# Designing a minibinder for a Bacillota thioesterase domain-containing protein

The target is a thioesterase domain-containing protein from Bacillota.

Target sequence: MDAHWLEYIRRKFTDTPFFRFLGTTVVDLTVGGAVLSLPVTGDLLNTYGTCHGGVLAALADMSMGIALRTLKVRVVTVELAVNYLQPVFPGTTLAASGRAVYQGHRLIMAETEIKCAGDLVAKGKGTFIVTGPDSEEPDRGPGAPGEHDAEQNSSSTRNPGA

Starting binder, 87 residues: MSAAEKVKKNLPKIIEKLLKLAGGSGVKSAIVIREGLNGEGEYVWMIMVEDDDDKPFAFLIIVDKKDEAKAVFADKDGKVVTVDIPL

In silico complex, binder last:
Amino acid sequence: MDAHWLEYIRRKFTDTPFFRFLGTTVVDLTVGGAVLSLPVTGDLLNTYGTCHGGVLAALADMSMGIALRTLKVRVVTVELAVNYLQPVFPGTTLAASGRAVYQGHRLIMAETEIKCAGDLVAKGKGTFIVTGPDSEEPDRGPGAPGEHDAEQNSSSTRNPGA
Amino acid sequence: MSAAEKVKKNLPKIIEKLLKLAGGSGVKSAIVIREGLNGEGEYVWMIMVEDDDDKPFAFLIIVDKKDEAKAVFADKDGKVVTVDIPL
């Protein structure tokens, strides 16, 4: 049961536009946990030539959010906080380990640690609101919107979740 | 002598060469913000450089477990490149 849901979550996020844009991959999923990987390419650098803090924040949010999706809930981020502990150099690979740390009825809190070559480079925490239960959706193929109801139109229509 | 010891002895010249490859004008200042083993057991230098035009650059030097030295940085076009450091 859990193994099937975790595989569904992995497939659901592996090919989303934002994952592709950042170059993020899902490394591991557990119930209440997620490990993501992100190579630091030249497009992700700040003006000092190190990894942009916004990239680390996005990775922190994604690692926590996906960890929560393994709990069969839909969530939205209410608060994200990130502590940047070390600069991250280009050509390295980030690993973010997100986990649920408190699950209430409407609120879930999560934490994440981001490492580079085994060294801790950032820590994050977040508060999330449960917006409803989650279940498997029919496979809609690449580029399907996924924030709400199933979308059946394959022509050049806009994504509903924008 | 290990690659890490060779890099350490030649570090100023290595930084000058890396800065030219990255498109910098000349070394105004260079700070090693970290030197030592990373969490995977590779010996690294993390170096911030300011060139004569006050442009900042970031260089990562790695000596891997095969005792081979490489540098990683963004080139003048913003592409991340890896170059071997001949020792």

All the structures and binding outcomes here are computed, and none has been measured.

## The binder's sheet and loop

Would the binder swap Met46→Gln disrupt binding to the target? No, it is predicted to enhance it. Position 46, on the binder's second strand, rests against the target's Phe89 with either side chain. Glutamine has much of methionine's reach but ends in a polar amide, which may suit a partly exposed spot, though the contacts alone don't explain the gain. This mutant becomes the template, the design on which further swaps are made.

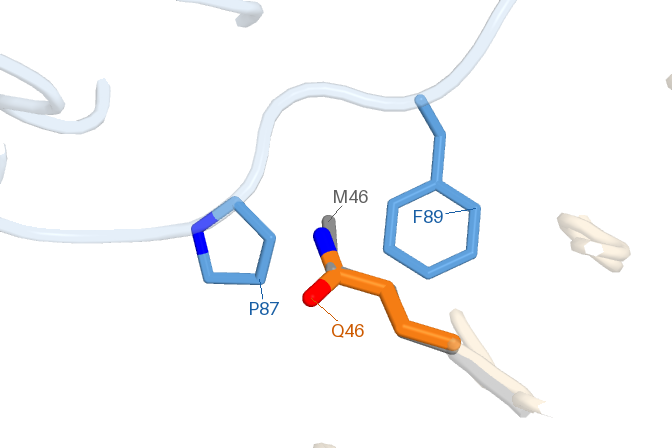
Met46→Gln near the target's Pro87 and Phe89, with the old side chain in gray, the new one in orange and target residues in blue. Each close-up shows one of several predicted models, with close polar atoms joined by dashes; the text follows the consensus of the predictions, so the two can differ.

With Glu40→Ser and Ala58→Gly together, does the binder become less sticky? Yes, far less, according to the prediction. In the template, the binder's loop residue Glu40 forms a backbone hydrogen bond with the target's Ala117, while Ala58, on the third strand, lies against the target's Gly49 and Phe89. The mutant cannot be placed reliably on the target. Glycine removes a methyl group and tends to loosen strands, but either swap could be responsible.

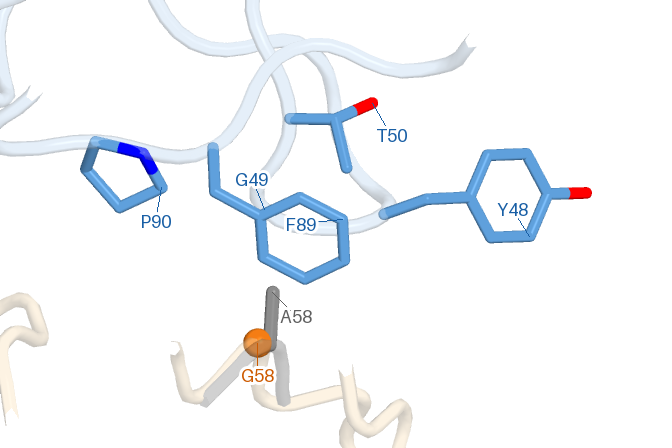
Ala58→Gly with the target's Tyr48, Gly49, Thr50, Phe89 and Pro90.

What is the expected effect of Arg34→Lys combined with Gly78→Lys? The pair is expected to enhance binding. On the binder's first strand, Lys34 keeps the salt bridge that arginine made with the target's Asp119. On the fifth strand, Gly78 only grazed the target's Gly42, and Lys78 now settles against it. The fuller contact is a plausible source of the gain, although neither swap is tried alone. Both lysines join the template.

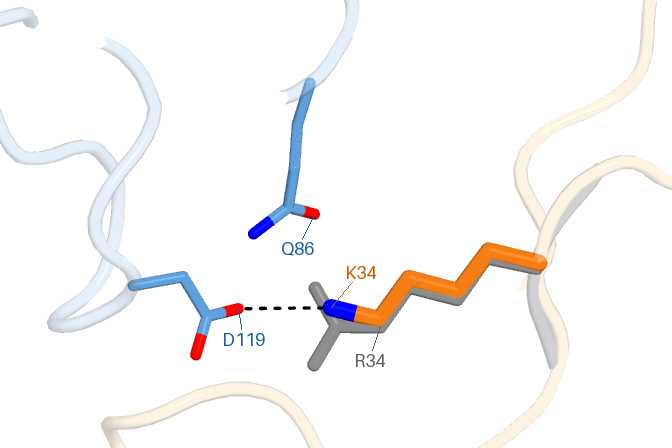
Arg34→Lys beside the target's Gln86 and Asp119.

Is binding preserved in the Gln46→Ser mutant? No, predicted binding is reduced. Serine still touches the target's Phe89, but the binder's Leu60 loses its contact with that ring. Since methionine and glutamine both leave that contact intact, a longer side chain at 46 probably helps hold the cluster around Phe89 together. The template keeps Gln46.

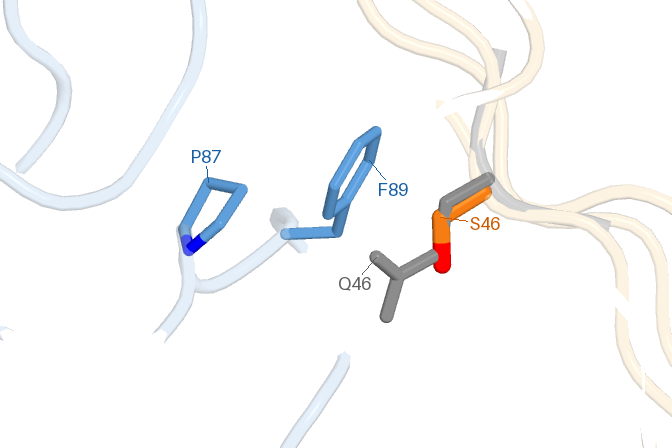
Gln46→Ser near the target's Pro87 and Phe89.

## Around the target's Ala117 and Gly42

Is the Glu40→Asp mutant a weaker or stronger partner? Apparently neither, in the model. Aspartate is a carbon shorter, yet it still leans on the target's Ala117 and makes the same backbone hydrogen bond. That bond uses main-chain atoms, which may be why side-chain length matters little here. Glu40 stays.

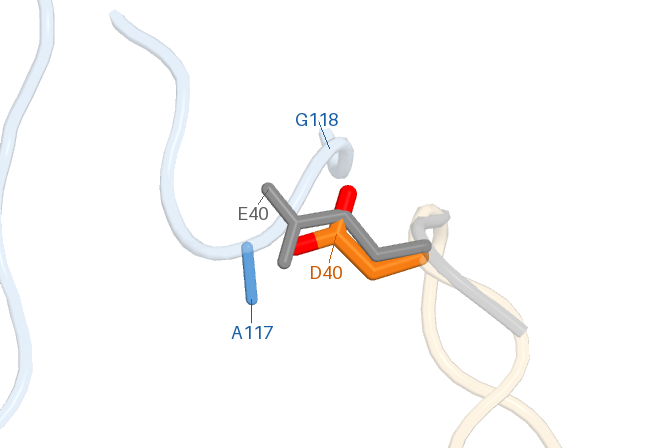
Glu40→Asp beside the target's Ala117 and Gly118.

Would Lys78→Glu hurt the binder's grip? Yes, it is predicted to weaken it. Lysine lay against the target's Gly42, whereas glutamate brings a negative charge close to the target's Asp43. The binder's Val80 also loses touch with the target's Gly91. Repulsion between the two acids likely nudges this edge of the sheet away, and the template retains Lys78.

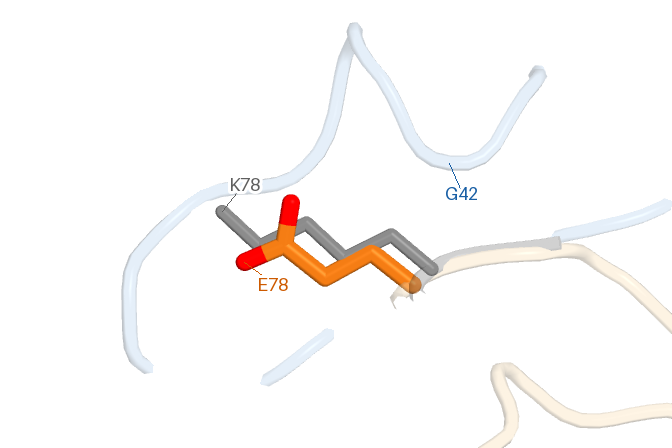
Lys78→Glu next to the target's Gly42.

Would Ile33→Ser together with Asn38→Asp disrupt binding? Yes, computed binding declines. Both sit on the binder's first strand. Ile33 covered the target's Pro87 and Phe89, but the small, polar serine only brushes Phe89, and the binder's Met48 loses contact with the target's Tyr48. Asp38 still rests on the target's Ala117, as asparagine did. Lost hydrophobic cover is a reasonable suspect, as is the new acid near the target's Asp119, and this mutant cannot separate them. Neither swap is kept.

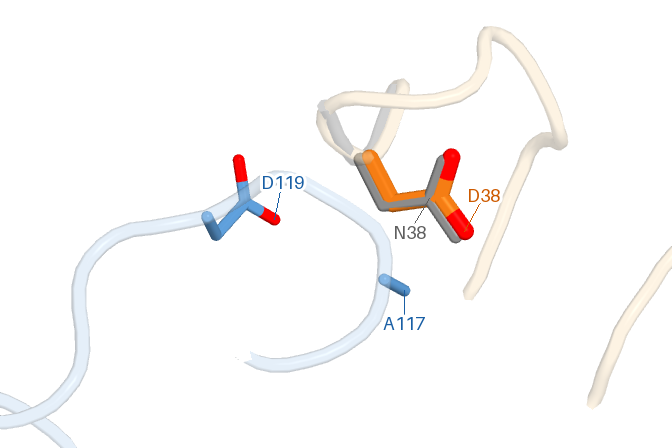
Asn38→Asp with the target's Ala117 and Asp119.

Does Gly39→His make the binder less sticky? Yes, the prediction is that it becomes much less so. Gly39, in the binder's loop, hydrogen-bonds through its backbone to the target's Ala117 and Asp119. Histidine instead presses against the target's Gly118 and Asp119 and hydrogen-bonds to both. However, the backbone bonds from binder positions 39 and 40 to Ala117 disappear. Glycine probably permits a close approach or a loop shape that histidine cannot match, and the new contacts don't make up for it. Gly39 stays.

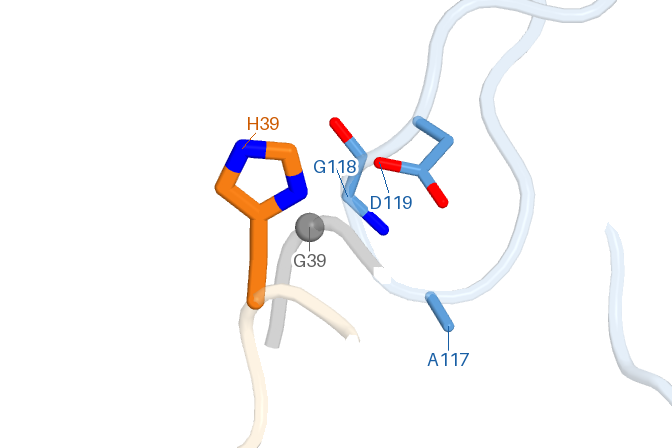
Gly39→His beside the target's Ala117, Gly118 and Asp119.

What should we expect from Glu40→Asn? Essentially no effect on predicted binding. Neutral asparagine keeps both the contact and the backbone hydrogen bond with the target's Ala117. Taken with the aspartate mutant, this suggests that position 40 needs neither glutamate's length nor its charge. The template is unchanged.

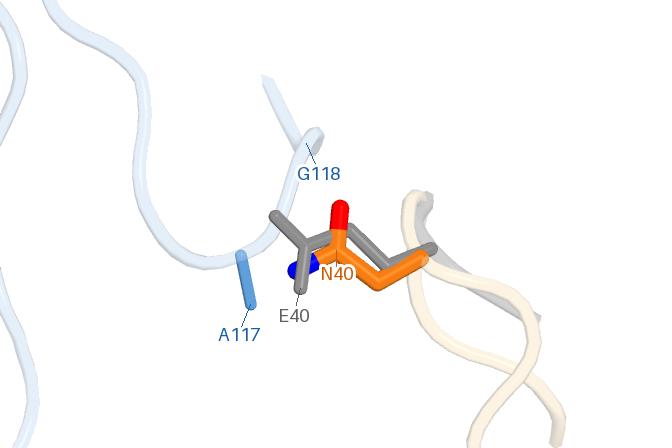
Glu40→Asn beside the target's Ala117 and Gly118.

Is binding preserved with Lys78→Leu? Yes, it is essentially preserved in the model. Leucine sits against the target's Gly42 just as lysine does, so a positive charge seems unnecessary. The position appears to want some hydrocarbon bulk without a negative charge near the target's Asp43, which also fits the glutamate result. With nothing gained, Lys78 remains.

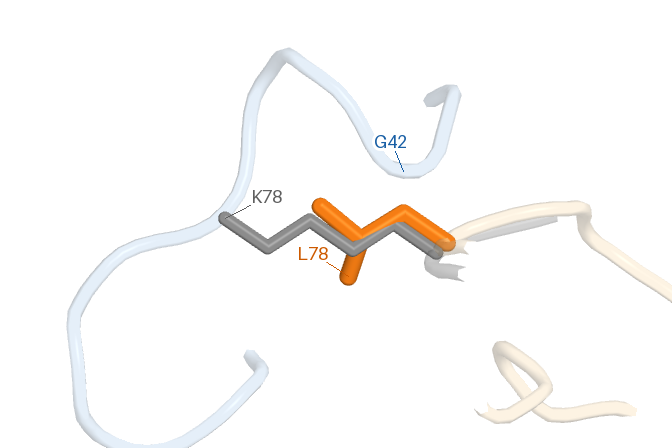
Lys78→Leu next to the target's Gly42.

## Binder position 58 and the target's Gly49

Is the Ala58→Gln mutant a weaker or stronger partner? Far weaker, the prediction suggests. Alanine's methyl group tucks against the target's Gly49 and Phe89, and with glutamine no dependable arrangement of the complex emerges. There are thus no new contacts to read, but a long polar side chain probably has too little room here. The swap is dropped.

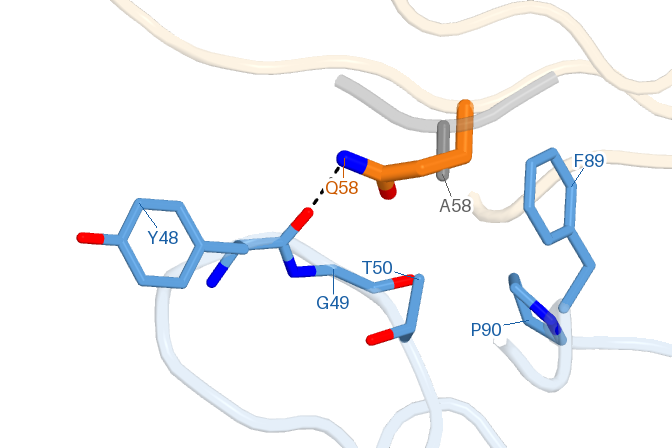
Ala58→Gln among the target's Tyr48, Gly49, Thr50, Phe89 and Pro90.

Would Ala58→Glu hurt the grip? Yes, it is expected to weaken it severely. Again the model cannot settle on where the binder sits. Glutamate would crowd the target's Gly49 and Phe89 and bury a charge as well. Because neutral glutamine also fares badly, size and polarity may be explanation enough. The template keeps Ala58.

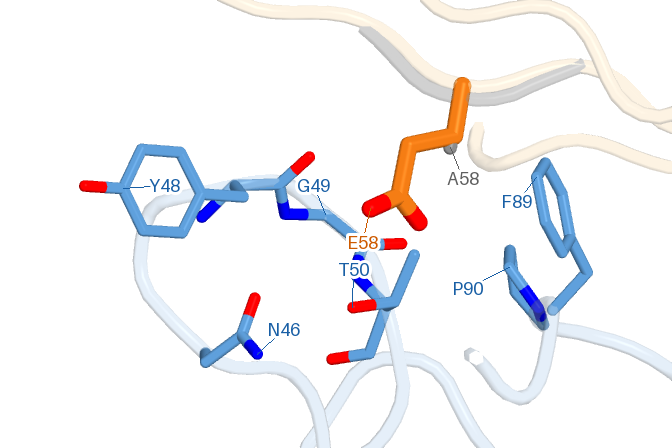
Ala58→Glu, laid onto the template's pose, with the target's Asn46, Tyr48, Gly49, Thr50, Phe89 and Pro90.

## Beside the target's Ala117 and Tyr48

Would Asn38→His disrupt binding? Yes, predicted binding falls sharply. Asn38 rests on the target's Ala117, just before the binder's hydrogen-bonding loop, and the histidine mutant has no trustworthy position on the target. A ring may be too bulky for a spot where compact asparagine and aspartate both keep contact. Asn38 stays.

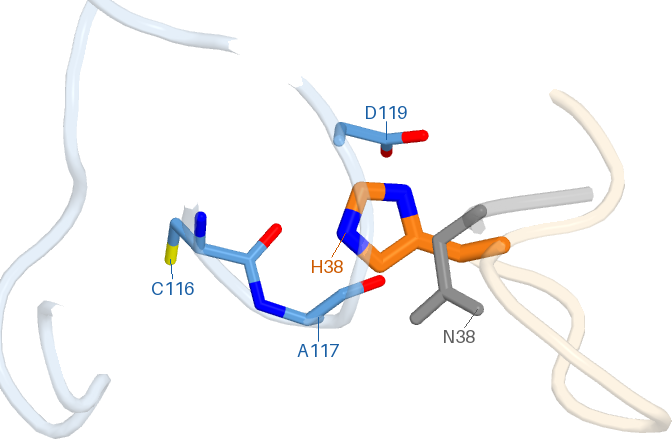
Asn38→His, laid onto the template's pose, with the target's Cys116, Ala117 and Asp119.

With Pro56→Asn, does the binder become less sticky? No, it is predicted to become stickier. Position 56, on the binder's third strand, lies against the target's Tyr48 before and after, so the contacts offer no clear reason. Proline restricts the backbone and lacks an amide hydrogen, and replacing it may let the strand sit more comfortably. Asn56 enters the template.

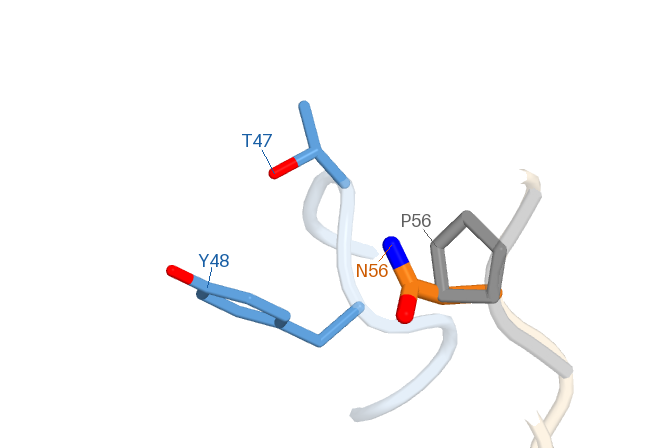
Pro56→Asn beside the target's Thr47 and Tyr48.

What is the expected effect of Asn38→His now that the template carries Asn56? It is expected to diminish binding greatly. This time the binder can be placed, but His38 gives up asparagine's contact with the target's Ala117 and only skims the target's Asp119. The binder's Gly39 loses its backbone bonds to both residues, and its Ile33 comes away from the target's Phe89. The ring seems to lever the loop off the surface, so the template keeps Asn38.

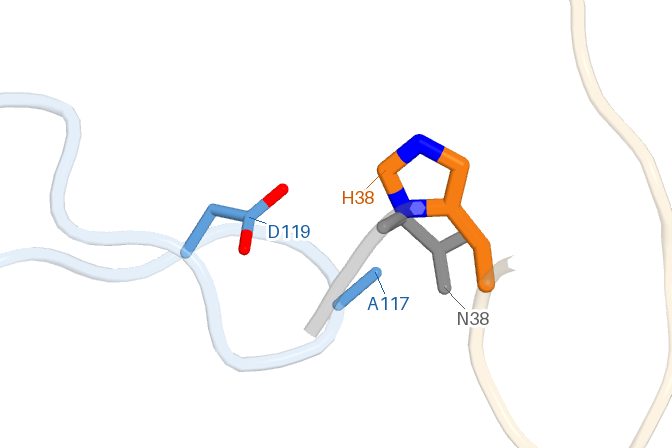
Asn38→His near the target's Ala117 and Asp119.

## The interface as a whole

The best design carries Arg34→Lys, Met46→Gln, Pro56→Asn and Gly78→Lys. It is predicted to bind far better than the starting binder, and its interface is modelled with confidence.

Final sequence: MSAAEKVKKNLPKIIEKLLKLAGGSGVKSAIVIKEGLNGEGEYVWQIMVEDDDDKNFAFLIIVDKKDEAKAVFADKDKKVVTVDIPL

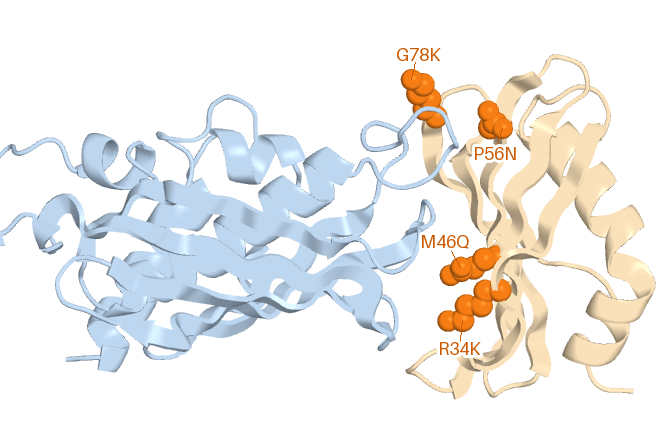
The final complex, with the target in pale blue, the binder in pale orange and the side chains that differ from the start as orange spheres.

The predictions favor a binder that surrounds the target's Phe89, here with Ile33, Gln46, Met48, Ala58 and Leu60. Position 46 does best with glutamine's length and polar tip, and less well with short serine. Position 58 favors alanine, with glutamine and glutamate very costly. A hydrophobic residue at 33 looks prudent, although its replacement is only tried in a pair. Against the target's Tyr48, asparagine at 56 is favored over proline.

At the target's Ala117 to Asp119, the models favor a close backbone fit, with compact asparagine at binder position 38, glycine at 39 and no histidine at either. Position 40 accepts glutamate, aspartate or asparagine, and a basic residue at 34 maintains the salt bridge to Asp119.

At the sheet's edge, the binder's Val72 and Val80 meet the target's Gly91, with Val80 also reaching the target's Thr41 and Pro90. Beside them, the predictions favor lysine or leucine at binder position 78 to cover the target's Gly42, and they argue against an acid there, so close to the target's Asp43.